# Side-chain recognition of a Myrnavirus Holliday junction resolvase

The target is the Holliday junction resolvase from Myrnavirus.

Target sequence: MANPNGRKGSSFERLEADYFKENWPDAAAEFIDRQVKVGSRDVGDLANVRLGKHKIAVELKNVRGMNLAGWVKEAQEEAQNLDAIAGIVVHKRVKHGKPGEQYLTMTVDDLINIIHAARSTQ

Starting minibinder sequence: MDLEDKEKEALAITADNPELAELVEQFVAVTKEIEENGASKETIKEMHDLIRQILEILKKLQQ

Backbone model:
Amino acid sequence: MANPNGRKGSSFERLEADYFKENWPDAAAEFIDRQVKVGSRDVGDLANVRLGKHKIAVELKNVRGMNLAGWVKEAQEEAQNLDAIAGIVVHKRVKHGKPGEQYLTMTVDDLINIIHAARSTQ
Amino acid sequence: MDLEDKEKEALAITADNPELAELVEQFVAVTKEIEENGASKETIKEMHDLIRQILEILKKLQQ
């Protein structure tokens, strides 16, 4: 039985990483890939998601049932470990296999930090 | 942290872009709905759609 939280070999994680690589609006998007183990701290499921110099931690959830509060808390901890400006959650939807159709959530703090980062380079 | 205080901060940093400010206001409203009543399929979809629109505007502002 495959581990639904496994980071390697997961088809959902591979599809989502490829989608971010192709579509994320940043000059370094081509380096986005599935996160490999980095030390002992969890920093999310995708590597190299950024806005300029600013890192973003991304948690991918492919599990039954909704636990939004728990997932957001996990993403915030991963952002802290990564020294990122935001921690976002991508939710696999039942009967929706396309990576661009999955839902994305974040906190108001995440949004504020992203807006600051995007505007501070102007 | 009080969502009203966060809303004021978010609106202050978007004051020069009315379209962005409107989307941010809506994002905060959806966050309040989720906090009061829990997440639903509808509120999660709405949050996602707002995030997409906000990110698209931010991309345009980066030139």

None of these binders has been made or assayed, so every structure and binding effect described is a prediction.

## The binder's second and third helices

The first variant combines two changes to the binder, V28S/K59R. Val28, in helix 2, rests against target Val108, while Lys59, in helix 3, only grazes target Pro25. The variant ranks far lower than the starting design, which remains the incumbent, and no reliable bound structure emerges. Putting polar serine against a hydrophobic valine is a plausible cause, although the two changes cannot be separated.

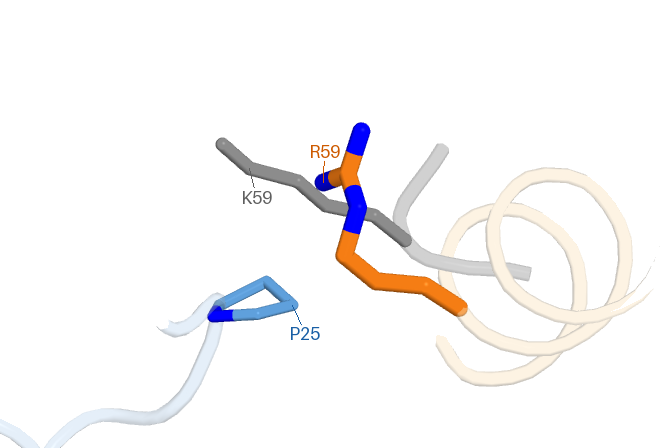
K59R near target Pro25, with the variant overlaid on the earlier design's pose; in the close-ups, the old side chain is gray, the new one orange and target residues blue. The close-ups each come from a single predicted structure, whose polar contacts are dashed; the description keeps to bonds found in a majority of the models.

L58A shortens a helix 3 leucine that lies against Ile115 and Ala118 of the target's C-terminal helix. It is predicted to diminish binding sharply, leaving the binder's placement uncertain. Alanine's methyl group probably cannot fill the space that leucine occupies on this nonpolar surface.

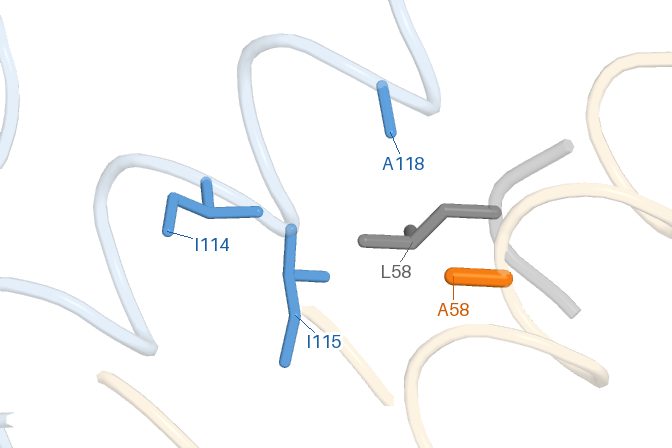
L58A beside target Ile114, Ile115 and Ala118.

Near the end of helix 3, Q62R replaces a glutamine that makes only glancing contact with target Ala118 and Gln122. This variant ranks higher and becomes the incumbent. Arg62 forms a salt bridge with target Asp26, hydrogen-bonds to Thr121 and the backbones of Pro25 and Ala118, and lies against Pro25, Leu51 and Ala118. Its long stem and branched, charged tip seem well suited to linking a target loop with the end of the helix. Elsewhere, binder Arg52 gains a hydrogen bond to the backbone of target Gly100.

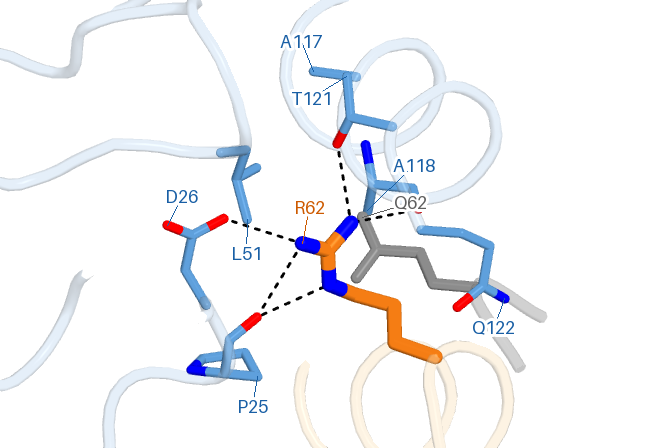
Q62R among target Pro25, Asp26, Leu51, Ala118 and Thr121.

## The target's strand and neighboring helix

H48F alters a helix 3 histidine that leans on target Tyr103 and hydrogen-bonds to the backbone of Leu104, both in a β-strand. The variant ranks lower and is dropped. Phe48 touches both target residues but cannot make the hydrogen bond. The strand's backbone apparently needs a polar partner, and extra nonpolar contact does not compensate.

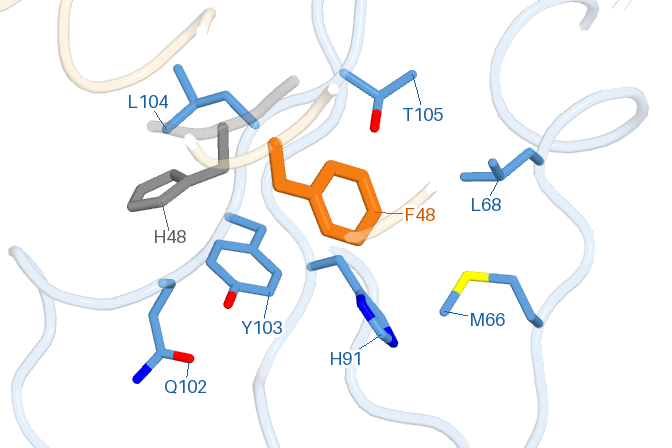
H48F beside target Gln102, Tyr103, Leu104 and Thr105.

Further along helix 3, L55D puts an acid in place of a leucine that just brushes target Leu104 and Ile114. The change is predicted to diminish binding greatly, and no dependable complex is obtained. Even a lightly touching position may be unable to bury a charge among hydrophobic neighbors, and aspartate also favors helices less than leucine does.

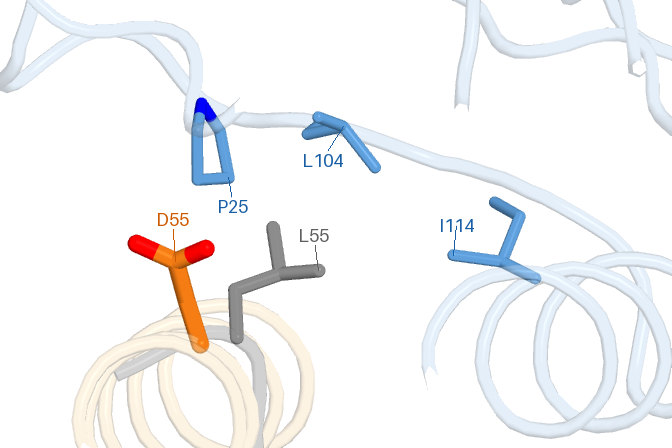
L55D near target Pro25, Leu104 and Ile114.

I13L/I51M exchanges two isoleucines. Ile13, in helix 1, contacts target Ile112 and Ile115 and has a backbone hydrogen bond with Arg119; Ile51, in helix 3, spans target Leu104, Thr105 and Met106. The pair ranks far below the incumbent, with no trustworthy binding geometry. Both replacements are hydrophobic, so side-chain shape may matter at one site or both.

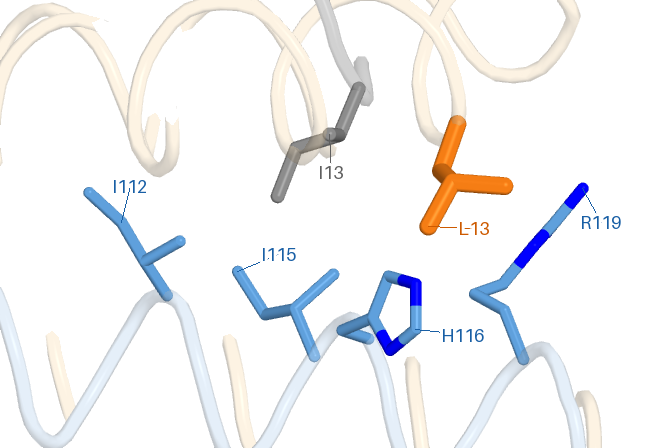
I13L near target Ile112, Ile115, His116 and Arg119.

K45E/R52V removes two positive charges from helix 3: Lys45 rests on target Tyr103, and Arg52 bonds to the backbone of target Gly100. The ranking is essentially unchanged, so the incumbent stays. Glu45 keeps the tyrosine contact and adds a hydrogen bond to it, whereas Val52 has no lasting partner on the target. The gain and loss may cancel, or both may matter little.

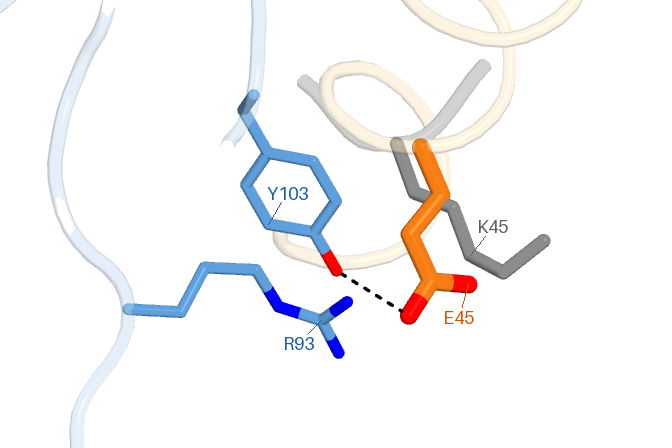
K45E near target Arg93 and Tyr103.

## The two ends of helix 3

I44V/R62F trims an isoleucine that contacts target Met66 and Tyr103 and replaces the arginine linking target Pro25, Asp26, Ala118 and Thr121. A steep fall in binding is predicted, and the binder cannot be placed with confidence. Phenylalanine offers neither arginine's charge nor its side-chain hydrogen bonds, though the smaller valine could share the blame.

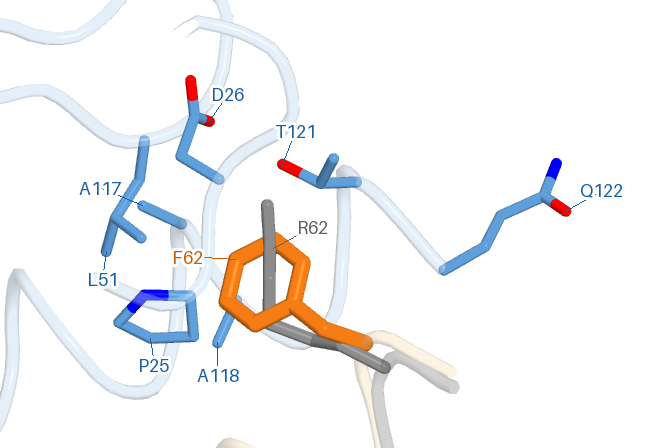
R62F among target Pro25, Asp26, Ala118 and Thr121.

R62K swaps that same arginine, with its salt bridge to target Asp26 and its surrounding hydrogen bonds, for another basic residue. The variant ranks far lower. Lys62 retains only the hydrogen bond to the backbone of target Pro25. Positive charge alone thus seems insufficient: arginine's flat guanidinium group can address several acceptors at once in a way that lysine's compact amine does not reproduce here.

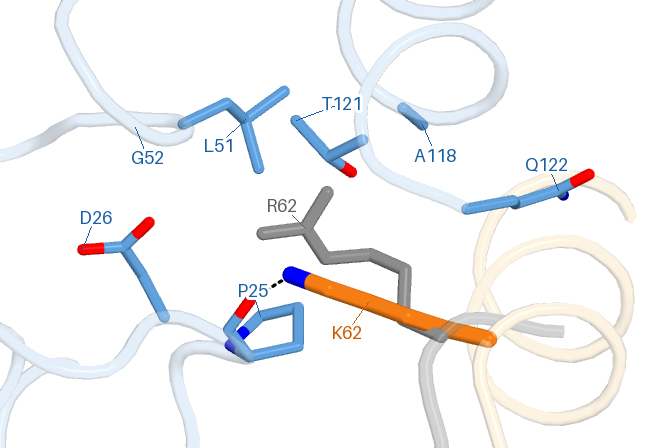
R62K near target Pro25, Asp26, Ala118 and Thr121.

L58A/R62H alters both the leucine on target Ile115 and Ala118 and the arginine paired with target Asp26. Together they are predicted to diminish binding severely, and no credible pose results. Histidine is shorter than arginine and mostly uncharged, but L58A was already damaging by itself, so histidine's share is unknown.

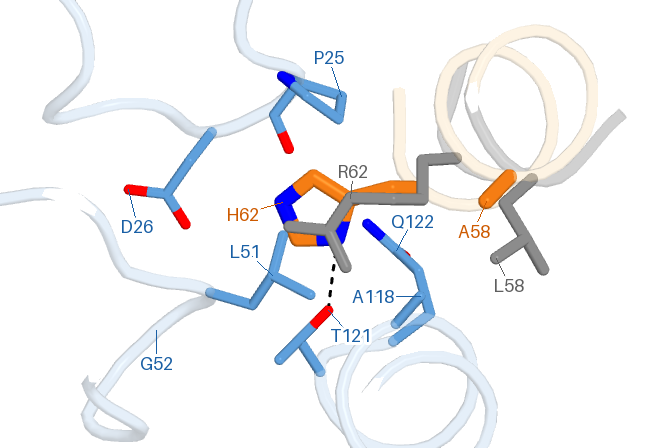
R62H/L58A, with target Pro25, Asp26, Ala118 and Thr121.

## The middle of helix 3 and the flanking helices

R52M replaces the arginine that hydrogen-bonds to the backbone of target Gly100. The change is predicted to boost binding and is carried forward in a new incumbent. Met52 gives up that bond and makes only faint contact with target Leu104, so the contacts do not readily explain the gain. A long, flexible, uncharged side chain may simply sit more comfortably here.

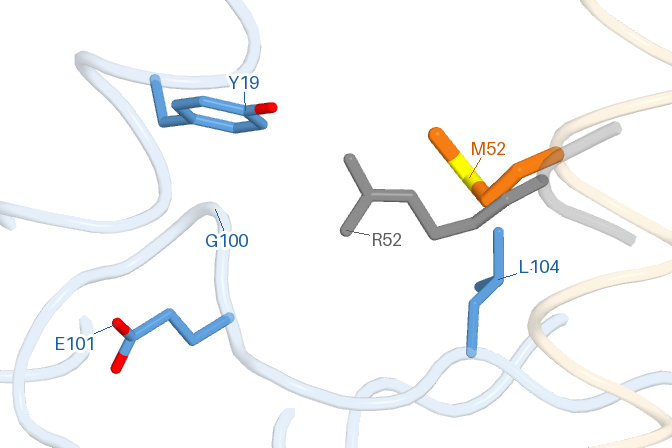
R52M near target Tyr19, Gly100 and Leu104.

K6Y/K45L changes Lys6 of helix 1, which forms a salt bridge with target Asp109, and Lys45, which lies on target Tyr103. This variant ranks far lower. Tyr6 contacts target Val108, Asp109 and Ile112 and hydrogen-bonds to the aspartate, while Leu45 still touches Tyr103. Elsewhere the packing shifts: binder Ile54 and Arg62 gain contacts, but Thr14 loses target Ile115 and Ile51 loses target Thr105. The missing salt bridge or the shifted fit may be responsible, and neither change can be singled out.

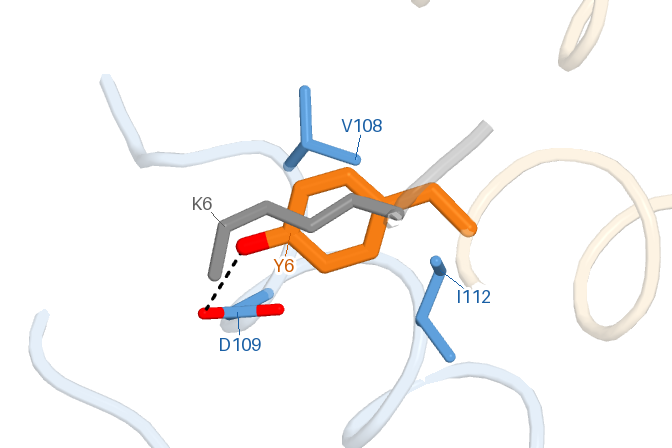
K6Y beside target Val108, Asp109 and Ile112.

L58A now returns in an incumbent carrying Arg62 and Met52, again shortening the leucine on target Ile115 and Ala118. The variant falls far lower in the ranking. This time a bound structure is available: Ala58 scarcely reaches target Ala118, and binder Arg62 loses its hydrogen bond to that residue's backbone. Leucine therefore appears both to cover the hydrophobic patch and to help position the arginine one turn away.

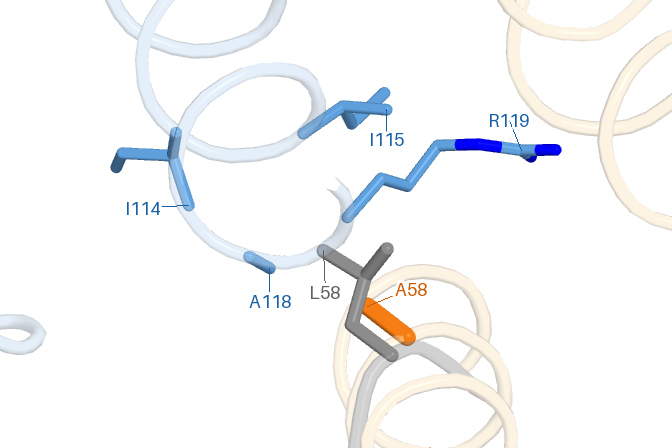
L58A near target Ile114, Ile115, Ala118 and Arg119.

N17H/I34M pairs a loop asparagine that has no persistent target contact with a helix 2 isoleucine that touches target Leu68. The combination is predicted to diminish binding markedly and yields no convincing complex. Either change might disturb the binder's own fold, or methionine might fit Leu68 poorly; the cause is unresolved.

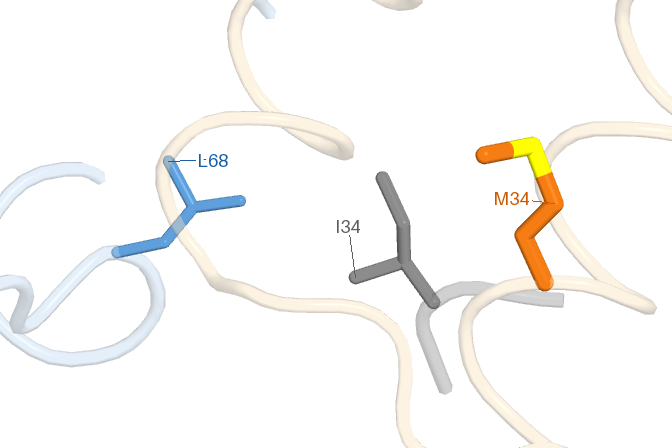
I34M near target Leu68, with the variant overlaid on the earlier design's pose.

In M52S/I54L, the old methionine lightly touches target Leu104 and the old isoleucine sits against target Leu111. The variant ranks far below the incumbent. Ser52 makes no stable target contact, while Leu54 reaches both Leu111 and Ile115. Binder Arg62 picks up target Leu51, and binder His48 moves its hydrogen bond from the backbone of target Leu104 to that of Gln102. The loss of methionine or a subtly altered seating of helix 3 could be at fault, and the added contacts do not offset it.

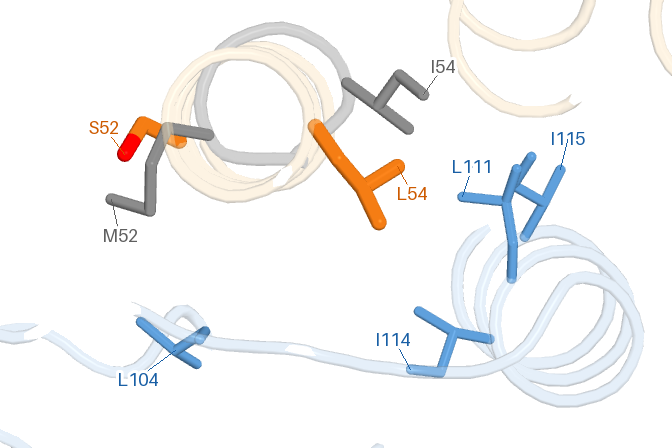
M52S/I54L near target Leu104, Leu111, Ile114 and Ile115.

## Helix 1 and the edges of the interface

E33D shortens a helix 2 glutamate that has no regular contact with the target. Predicted binding is about the same, and the change is not kept. Asp33 is equally uninvolved, as might be expected of a charge-preserving swap outside the contact surface.

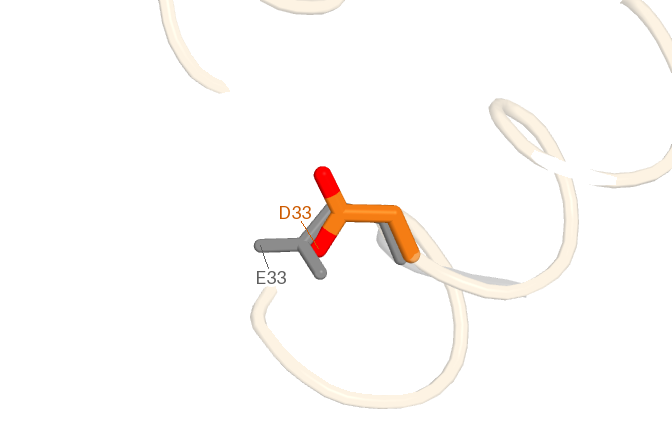
E33D, with no target residue close enough to be drawn.

E9L/I13L changes neighboring turns of helix 1. Glu9 lies against target Ile112, while Ile13 contacts target Ile112, Ile115 and His116 and has a backbone hydrogen bond with Arg119. The variant ranks higher and takes over as the incumbent. Leu9 gives Ile112 a nonpolar partner in place of an acid, a plausible benefit, though neither change is tested alone. Leu13 keeps only the His116 and Arg119 interactions, and binder Ile54 gains contact with target Ile115. Since leucine is tolerated at position 13 here, I51M becomes the likelier culprit in the earlier pairing, although the backgrounds differ.

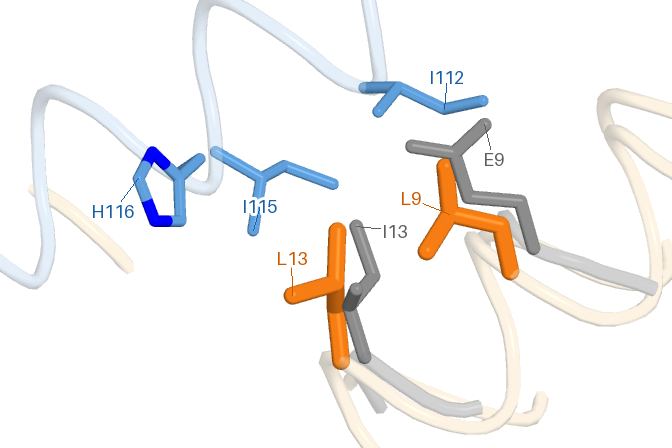
E9L/I13L beside target Ile112, Ile115 and His116.

K41E/E56A alters two helix 3 residues: Lys41 barely reaches target Tyr103, and Glu56 has no sustained target contact. The pair is predicted to boost binding, and both changes enter the incumbent. Glu41 forms a salt bridge with target Arg93 and both rests on and hydrogen-bonds to Tyr103, while Ala56 stays clear of the target. Placing an acid opposite the arginine is the likeliest explanation, but alanine may also help by stabilizing the helix.

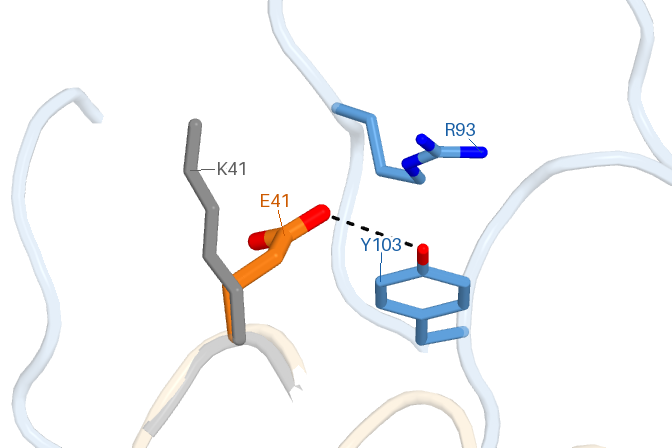
K41E near target Arg93 and Tyr103.

T31A shrinks a helix 2 threonine that rests on target Val108. The variant ranks about level with the incumbent and is not adopted. Ala31 only skims the valine; binder Val28 also loses its contact there, and binder Leu55 loses target Pro25. These particular contacts seem to contribute little, or alanine's preference for helices may make up for them.

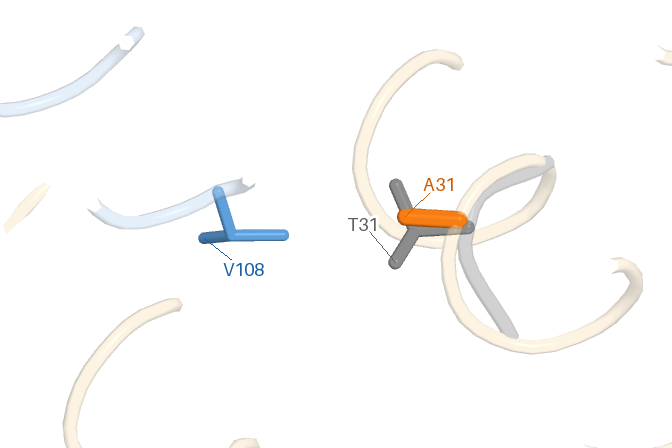
T31A beside target Val108.

## The assembled interface

The best design carries E9L/I13L/K41E/R52M/E56A/Q62R. It ranks far higher than the starting design, and its interface is predicted with confidence.

Final minibinder sequence: MDLEDKEKLALALTADNPELAELVEQFVAVTKEIEENGASEETIKEMHDLIMQILAILKKLRQ

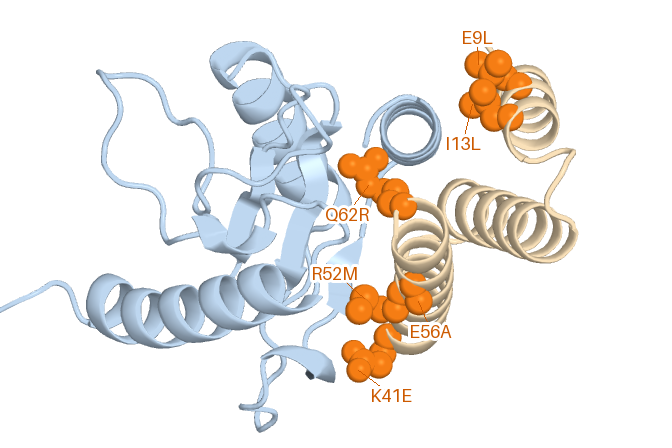
The whole final complex, with the target pale blue, the binder pale orange and the side chains that differ from the start as orange spheres.

The predictions favor a binder that covers the hydrophobic face of the target's C-terminal helix, from Val108 to Ala118, and the adjacent strand. Binder Leu58 has the clearest support, since alanine there is costly each time it is tried. Binder Phe27, Val28, Ile44, Ile51 and Ile54 fill out this surface, with Leu9 and Leu13 along one side, though none is tested alone. Position 55 favors leucine over an acid, and position 52 favors methionine over arginine; in the final model these residues lie against target Trp24 and Pro25, and target Tyr19, respectively.

Around this nonpolar core, the predictions favor closely matched polar groups. Binder position 62 calls for arginine to join target Asp26 with nearby backbone groups, and position 48 does better with histidine, which bonds to the strand's backbone, than with phenylalanine. Binder Glu41 opposite target Arg93 and binder Lys6 opposite target Asp109 are worth keeping, although the evidence comes from paired changes. Positions 31 and 33 tolerate the small changes tried.

The models argue against shrinking Leu58, placing a charge among the hydrophobic contacts at position 55, or giving up the hydrogen bonds of His48 and Arg62. They also caution against assuming that a similar residue, such as lysine for arginine, will serve, or that more contacts must mean stronger predicted binding.